# Side-chain swaps in a minibinder against a bacterial DSBA-like thioredoxin domain-containing protein

The surface this binder covers has three parts: an exposed β-strand, a helix running beside it, and a corner where another helix ends in a loop. It belongs to a bacterial DSBA-like thioredoxin domain-containing protein, and the binder is a 73-residue miniprotein. All structures and binding effects described here are inferred by computation, not observed in experiments.

Target sequence: MRIDIWSDIVCPFCYIGGRHLQLALERFDHADQVEVVWRSFELDPGAVNDPQADLTDQLAAKYQMTRDEAEANQQQVAEAMGAVGLEFNWRDAHPANTFDAHRLAHLAAARGLSEEAQTAFEKAYFTDGQAVGDHRVLRDLAVGIGLDTDEVDTVLTSDRYADEVRADEDRARDHGISAVPTFVLAGQYSVSGAQPVDTLVDVLEQVWNLTEKSPLVPVSGPAGESCGVEGCD

Starting binder: NNHGRRARYLVIVRGDARTLVKVIVLEASEDHEELFELVDQAVEEYIREVDSDKGVEVEIYDKQGNEIEYELN

Modelled complex:
């Protein structure tokens, strides 16, 4: 069973949702038959890399709230991350454009390092307060997870994997995916948001039963649907 | 009397074969009155998102995997 996850590096609930799925898969009897595929999404494609910008002021403006409300929301998110062993140092976080991070995530996927890249880029942003739009930072993170230095440099000095990022974003739009995280199980079942671990286990089990079990098929079923000649069906 | 107890339900909303099947998780009272109101709202939202009410089907499952009978309005 394939699970496609639309996610952005700077999305806190994508970070939480990824951890929740990991924990849910530890409890899922068919986890060895699950393939997780990370799909690119950009919360703000026009984002400017500005390490001097106050992230909390930006979020307050984006969501039409006061700074005090935005700080309270950031602290609630930090508490939600803490509950699953993740640390959010939101006062140290830098606004970033994530396009190039997503391009490197596609290189990592092509090298069997997809989860390592997702974890490293998210930890860099949420925990370590690193500028994940900066090519020097991205290079060090990508090489640090085991990607080849020359391949990383080629991606960062070219447009390689740009089309793959755009294709994921186009597919999200074609599916009506306007928020992240969004999980698509078995290519057709969508689940929105960072659901609790117990909920994800129940969803995994239900979708598995719907897709990996044969339904009862009527003996007069659609096997004759392609016939236009008498005596078919 | 189950209207004071809360349970978790999986709601599956299907439409056109080219649209994603939506899996929604709802917590509601076990007497199902609140559940059916929440499902009605979720179906209305789904129809607005896909801009079509054609071929919409809804399945509701309890935690044990038993299907709950629901009539689409």
């Amino acid at each position: 069973m394939r699970i496609d996850i639309w996610s952005d590096i700077v999305c806190p609930f994508c970070y939480i949702g990824g951890r929740h799925l990991q924990l849910a898969l530890e409890r899922f009897d068919h986890a060895d038959q699950v393939e997780v595929v990370w799909r690119s999404f950009e919360l703000d494609p026009g984002a400017v890399n500005d390490p001097q910008a106050d992230l909390t002021d930006q979020l307050a403006a984006k969501y039409q709230m006061t700074r005090d409300e935005a700080e309270a929301n950031q602290q609630q998110v930090a508490e939600a991350m803490g509950a699953v062993g993740l640390e959010f140092n939101w006062r140290d976080a830098h606004p970033a454009n994530t396009f190039d991070a997503h391009r490197l995530a596609h290189l990592a996927a092509a090298r069997g390092l997809s989860e390592e890249a997702q974890t490293a880029f998210e930890k860099a942003y949420f925990t370590d307060g690193q500028a994940v739009g900066d090519h020097r930072v991205l290079r060090d993170l990508a090489v640090g997870i085991g990607l080849d230095t020359d391949e990383v440099d080629t991606v960062l000095t070219s447009d390689r994997y740009a089309d793959e990022v755009r294709a994921d974003e186009d597919r999200a739009r074609d599916h009506g995916i306007s928020a992240v995280p969004t999980f698509v199980l078995a290519g057709q079942y969508s689940v929105s948001g960072a659901q609790p671990v117990d909920t994800l286990v129940d969803v995994l089990e239900q979708v598995w039963n719907l897709t990996e079990k044969s339904p009862l098929v009527p003996v007069s079923g659609p096997a004759g649907e392609s016939c236009g000649v008498e005596g078919c069906d | 009397n189950n209207h004071g107890r809360r349970a978790r339900y999986l709601v599956i909303v299907r439409g056109d074969a080219r649209t994603l099947v939506k899996v929604i998780v709802l917590e509601a009272s076990e007497d199902h009155e609140e559940l059916f109101e929440l499902v009605d709202q979720a179906v209305e939202e789904y129809i607005r998102e896909v801009d079509s009410d054609k071929g919409v089907e809804v399945e509701i499952y309890d935690k044990q995997g038993n299907e709950i009978e629901y009539e689409l309005n």

At the outset, the binder's second strand pairs with the target's strand, with binder Val21 and Val23 making backbone hydrogen bonds along target Gln188 to Ser190. Binder Leu20 sits in the corner by target His175, while binder Arg8, Leu10, Val25 and Tyr61 face the target helix between Asp198 and Gln206. Each step makes one swap in the best design so far and is judged against that design.

## Step 1: Histidine in place of Tyr61

With histidine in place of Tyr61, predicted target binding is diminished. The tyrosine, on the binder's third strand, rests against target Gln206, whereas histidine only grazes it. The smaller, more polar ring probably covers this part of the helix less well. Tyr61 stays.

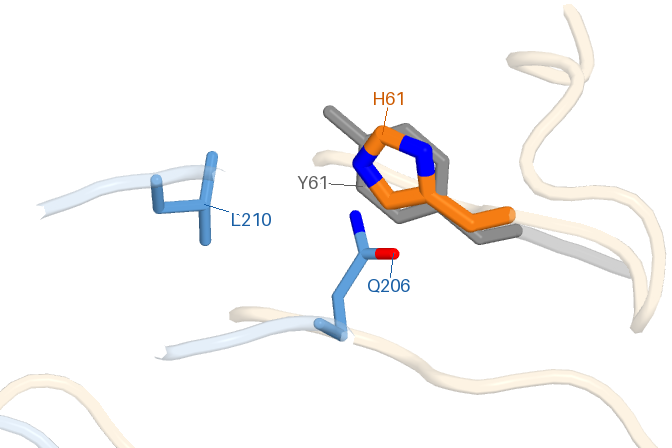
Histidine in place of binder Tyr61 near target Gln206 and Leu210, with the old side chain gray, the new one orange and target residues blue. Only one of the repeated predictions is pictured each time, with dashes for its possible hydrogen bonds; the text counts only contacts that most of the models share.

## Step 2: Glutamate in place of Gln41

Glutamate in place of Gln41 is expected to leave the binder about as able to bind the target. The position is on the binder's helix, and neither residue keeps up any contact with the target, so the added negative charge has no obvious partner there. The swap is not carried forward.

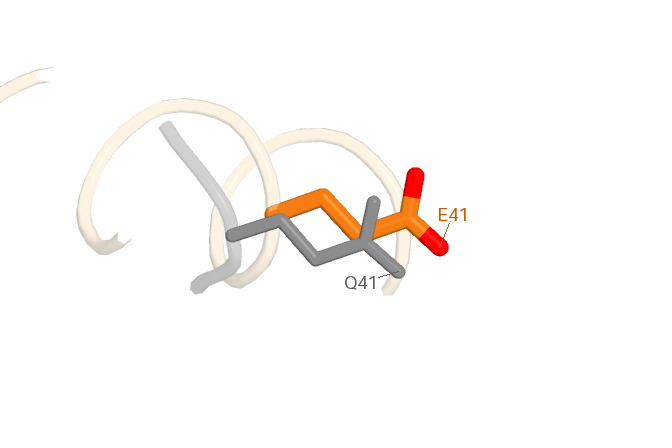
Glutamate in place of binder Gln41, with no target residue close enough to draw.

## Step 3: Tyrosine in place of Arg8

For tyrosine in place of Arg8, the affinity prediction is a steep decline from the best design so far. From the first strand, arginine lies against target Asp198, hydrogen-bonds to Thr199 and forms a salt bridge with Asp202. Tyrosine keeps none of this. Elsewhere, binder Val21 gains contact with target Gln188 and binder Val23 loses target Val191.

The likely reason is that this acidic stretch of helix suits a long, flexible cation, which a neutral ring cannot imitate. Arg8 stays.

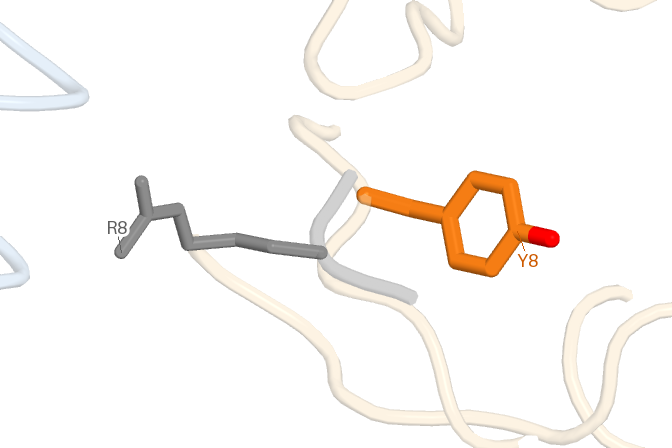
Tyrosine in place of binder Arg8, with the old binder laid onto the new pose and no target residue near enough to draw.

## Step 4: Phenylalanine in place of Leu20

With phenylalanine in place of Leu20, the binder is predicted to grip the target far worse. This loop leucine nestles among target His175, Ile177, Val184, Gln188 and Ser190. The variant cannot be placed reliably on the target, so it has no contacts to interpret. Both side chains are hydrophobic, which suggests that the rigid ring is too bulky for the recess. Leu20 stays.

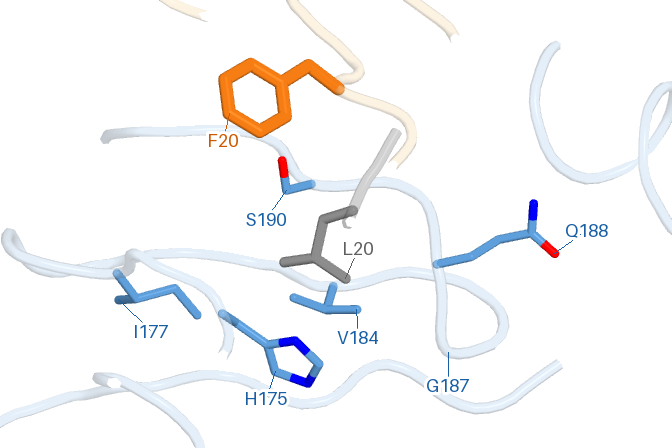
Phenylalanine in place of binder Leu20, laid onto the earlier pose among target His175, Ile177, Val184, Gln188 and Ser190.

## Step 5: Proline in place of Thr19

For the variant with proline in place of Thr19, computed affinity improves. The loop threonine has no lasting contact with the target, while proline brushes target Asp174 and His175. Next door, binder Arg18 now meets target Gly176 and hydrogen-bonds to its backbone, and binder Tyr61 shifts from target Gln206 to Leu210.

Proline restricts backbone rotation, so the benefit may come more from holding the loop in a useful shape than from its own light contacts. Pro19 is carried forward.

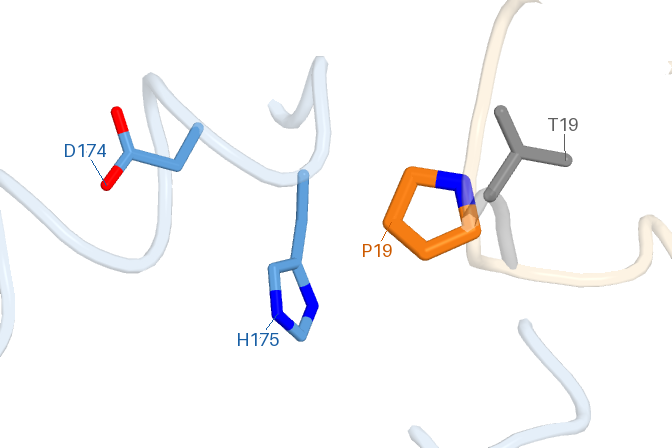
Proline in place of binder Thr19, beside target Asp174 and His175.

## Step 6: Alanine in place of Val21

With alanine in place of Val21, the modelled association with the target seems to improve. This second-strand position keeps its backbone hydrogen bonds to target Gln188 and Ser190 but gives up valine's packing against Gln188 and Tyr189. Binder Pro19 settles more firmly on target His175, while binder Arg18 loses its hydrogen bond to target Gly176.

Shedding side-chain contact can evidently be favorable. One possibility is that valine, which branches right next to the backbone, crowds the paired strands. Ala21 is carried forward with Pro19.

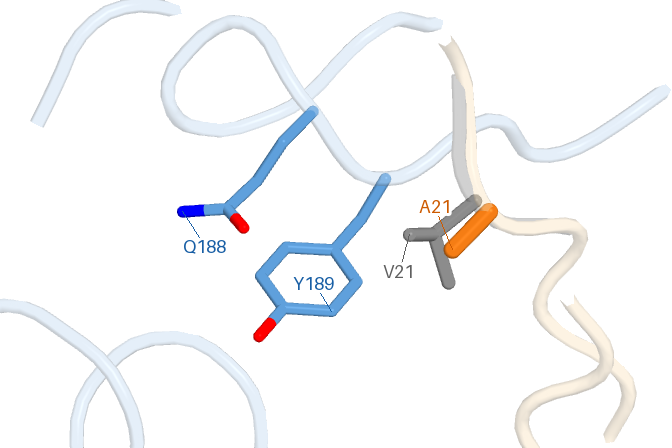
Alanine in place of binder Val21, beside target Gln188 and Tyr189.

## Step 7: Valine in place of Leu10

Put valine in place of Leu10, and predicted target binding is enhanced. On the first strand, leucine touches target Val203 and Gln206, whereas valine touches Asp202 and Gln206. Binder Arg18 regains its bond to target Gly176, and binder Tyr61 regains target Gln206. Against that, binder Val23 loses target Val191, and a backbone hydrogen bond from binder Asp62 to target Gln206 goes.

A shorter side chain may let the sheet sit more comfortably on the helix, and valine also favors strand geometry, though the mixed contact changes single out no cause. Val10 joins Pro19 and Ala21.

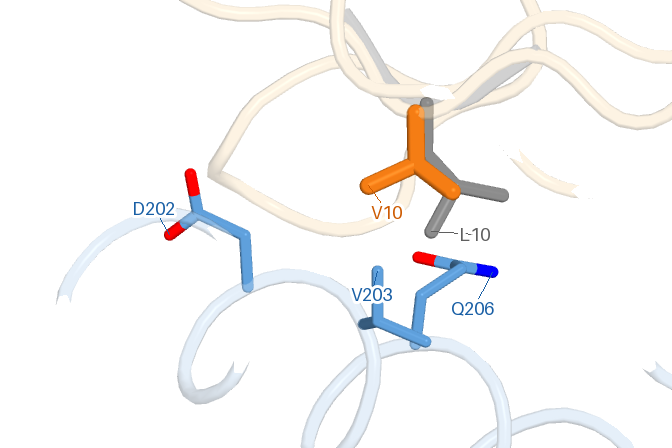
Valine in place of binder Leu10, facing target Asp202, Val203 and Gln206.

## Step 8: Arginine in place of Lys63

Arginine in place of Lys63 is predicted to leave the binder roughly as able to bind. The loop lysine only skims target Asp202, and arginine makes no persistent contact. Having an acidic residue nearby does not guarantee a salt bridge. Lys63 stays.

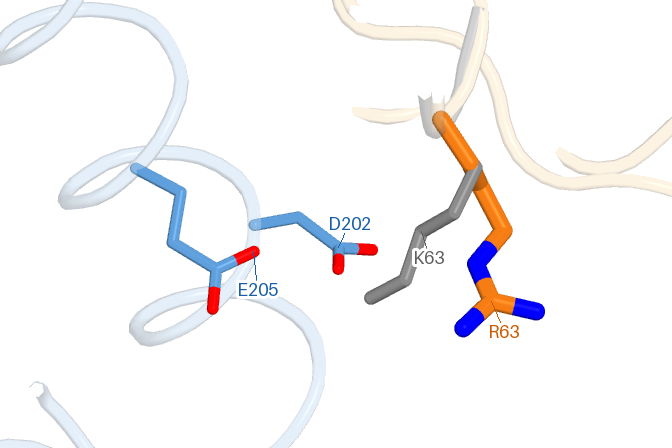
Arginine in place of binder Lys63, near target Asp202 and Glu205.

## Step 9: Glutamate in place of Arg48

For glutamate in place of Arg48, computed affinity shows no real departure from the best design so far. Neither residue engages the target from this spot on the binder's helix, which is probably why even a charge reversal is tolerated. Arg48 stays.

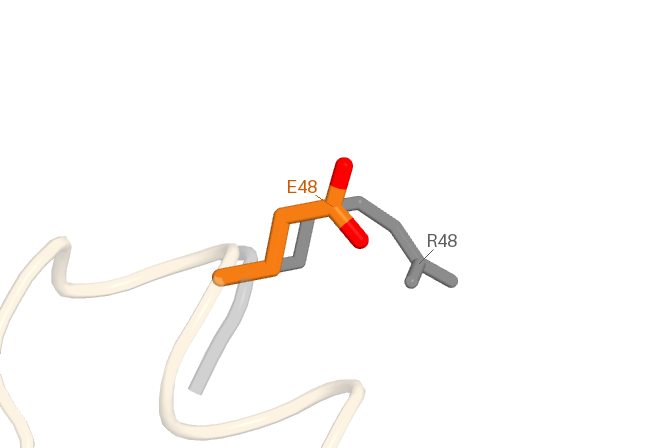
Glutamate in place of binder Arg48, with no target residue within drawing range.

## Step 10: Glycine in place of Glu59

With glycine in place of Glu59, the binder is expected to grip the target about the same. Neither residue holds a target contact from this third-strand position. Glycine often destabilizes strands, but no such cost shows in the predicted binding. Glu59 stays.

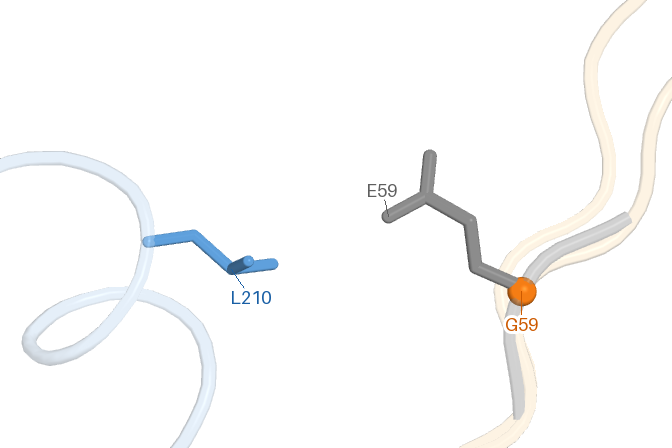
Glycine in place of binder Glu59, with target Leu210 shown.

## Step 11: Glutamate in place of Arg18

For the variant with glutamate in place of Arg18, predicted affinity holds steady. The loop arginine lies against target Gly176 and hydrogen-bonds to its backbone, while glutamate has only glancing contact with target His175 and Gly176. That bond apparently contributes little, perhaps because water can replace it at the rim of the interface. Arg18 stays.

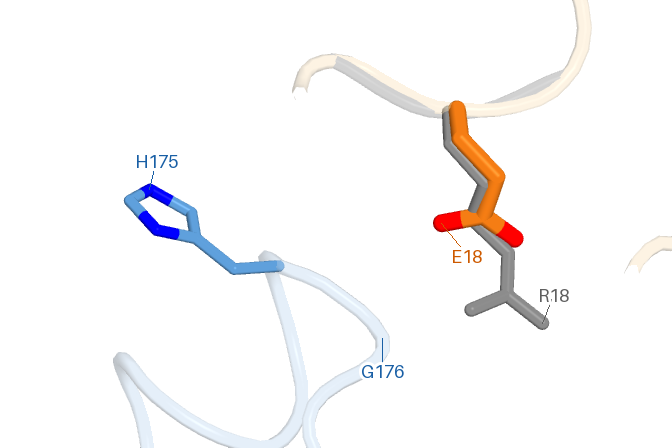
Glutamate in place of binder Arg18, beside target His175 and Gly176.

## Step 12: Isoleucine in place of Leu20

With isoleucine in place of Leu20, the modelled association seems to hold. Isoleucine keeps target His175, Gln188 and Ser190 but misses Val184, and binder Ala21 loses a contact it has by now made with target Tyr189. Taken with the phenylalanine result, this suggests the recess accepts an aliphatic group of leucine's size with either branching pattern. Leu20 stays.

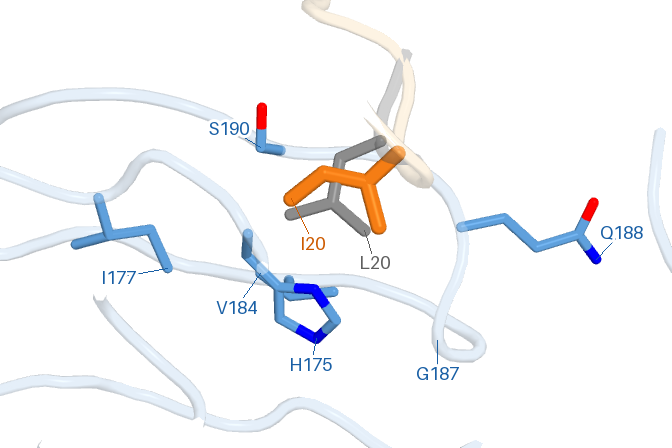
Isoleucine in place of binder Leu20, among target His175, Ile177, Val184, Gln188 and Ser190.

## Step 13: Lysine in place of Val23

Put lysine in place of Val23, and predicted target binding is greatly diminished. This second-strand valine contacts target Tyr189 and Val203 while its backbone pairs with Ser190. No trustworthy bound arrangement emerges for the variant. Lysine would presumably bury a long, charged side chain in the hydrophobic seam between the target's strand and helix. Val23 stays.

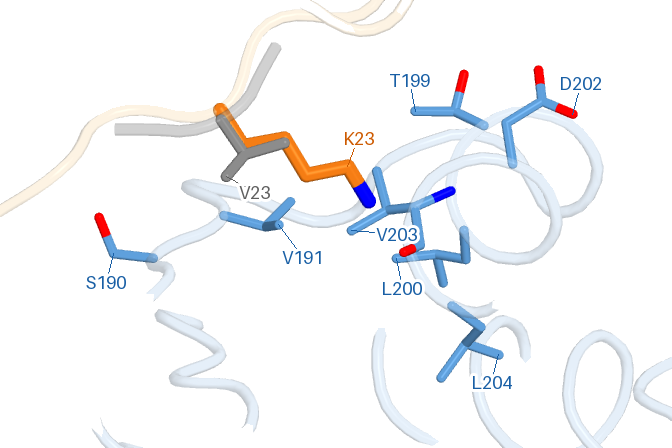
Lysine in place of binder Val23, laid onto the earlier pose near target Ser190, Val191, Thr199 and Val203.

## Step 14: Serine in place of Gly4

Serine in place of Gly4 is expected to leave the binder's ability to bind essentially as it is. In this loop near the amino terminus, neither residue has a sustained target contact, so the added hydroxyl appears to have nothing to offer. Gly4 stays.

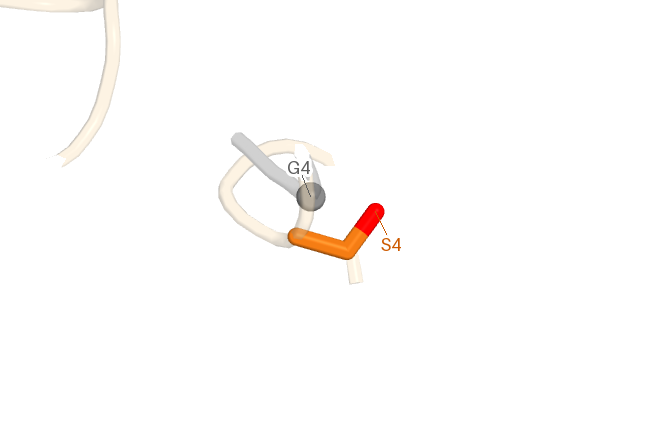
Serine in place of binder Gly4, with no target residue close enough to show.

## Step 15: Leucine in place of Val25

For leucine in place of Val25, the affinity prediction is a decline from the best design so far. Valine, on the second strand, sits against target Thr199, and leucine extends to Gln195 and Val203 as well. Binder Val23 gains packing with target Ser190 and Val191, while binder Arg18 loses its bond to target Gly176.

A wider set of contacts need not mean a better fit. The longer side chain may nudge the binder out of its preferred seating, though the contacts alone do not settle this. Val25 stays.

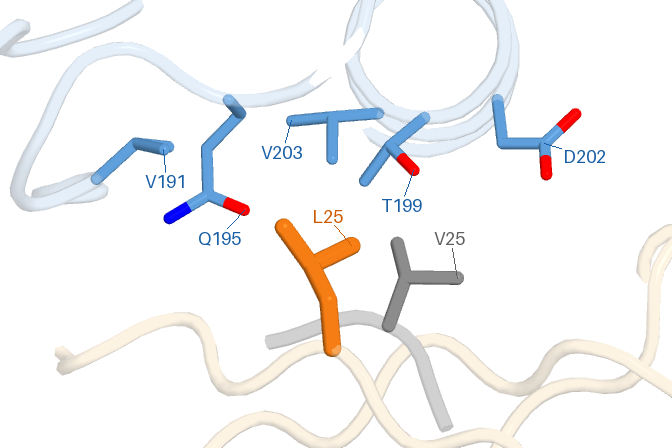
Leucine in place of binder Val25, near target Val191, Gln195, Thr199 and Val203.

## Step 16: Lysine in place of Ala21

With lysine in place of Ala21, the binder is predicted to grip about as well. Lysine preserves the backbone bonds to target Gln188 and Ser190 and the contact with Tyr189, and adds a hydrogen bond to Gln188 without evident benefit. Since a long side chain fits here, valine's disadvantage is more plausibly its branching than its size. Ala21 stays.

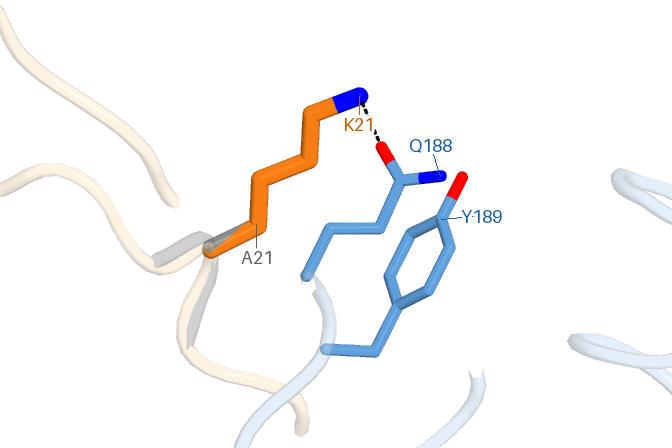
Lysine in place of binder Ala21, beside target Gln188 and Tyr189.

## Step 17: Glutamine in place of Val25

For the variant with glutamine in place of Val25, computed affinity declines sharply. Valine rests on target Thr199, but the variant's position on the target is too uncertain to assign contacts. Together with the leucine result, this points to a tight, nonpolar spot where extra length costs something and burying a polar amide costs much more. Val25 stays.

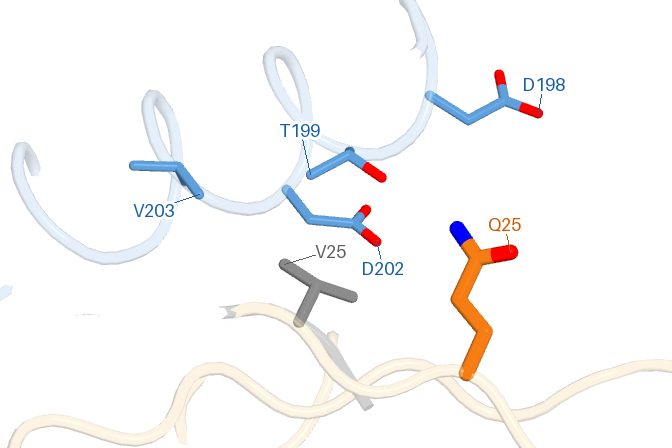
Glutamine in place of binder Val25, laid onto the earlier pose near target Asp198, Thr199, Asp202 and Val203.

## Step 18: Asparagine in place of Arg18

With asparagine in place of Arg18, the predicted association seems to hold. Arginine's contacts with target Gly176 give way to a hydrogen bond to the backbone of target His175. Positive, negative and neutral side chains all fare alike, so this loop position appears permissive. Arg18 stays.

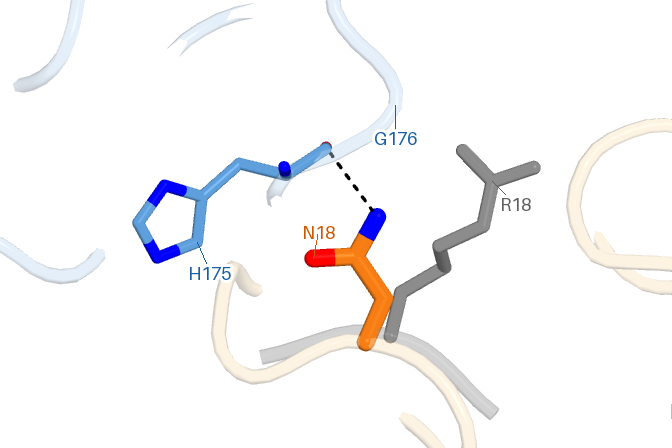
Asparagine in place of binder Arg18, beside target His175 and Gly176.

## What this target wants from a binder

The best design overall carries Val10, Pro19 and Ala21. It is predicted to bind far better than the start, and its interface is modelled with confidence.

Final binder: NNHGRRARYVVIVRGDARPLAKVIVLEASEDHEELFELVDQAVEEYIREVDSDKGVEVEIYDKQGNEIEYELN

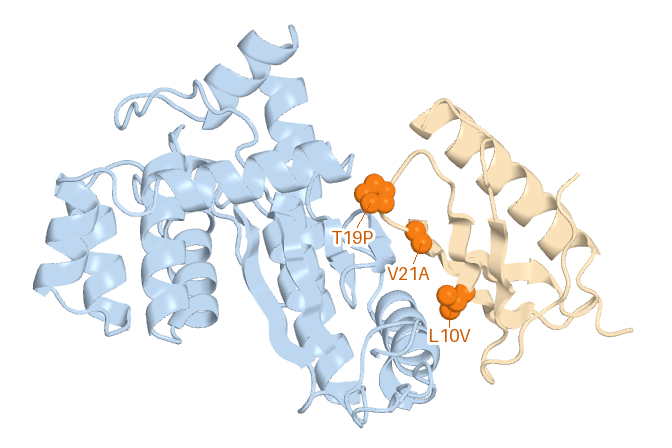
The whole final complex, with the target pale blue, the binder pale orange and side chains that differ from the start as orange spheres.

The predictions favor a binder strand whose backbone pairs with target Gln188 and Ser190, surrounded by closely fitted aliphatic side chains. That means leucine or isoleucine at binder position 20 for the recess by target His175, valine at 23 against target Tyr189 and Val203, and valine at 25 against target Thr199. Binder position 21 does better with alanine than valine and also accepts lysine, while proline is preferred to threonine at 19.

Along the target helix, they favor arginine at binder position 8 for target Asp198 and Asp202, a compact valine at 10, and tyrosine at 61 over target Gln206 and Leu210. Binder positions 4, 18, 41, 48, 59 and 63 are indifferent to the swaps tried. The changes the predictions most strongly disfavor are trading away the arginine at 8, putting an aromatic ring at 20, and introducing a charge at 23 or a longer polar side chain at 25.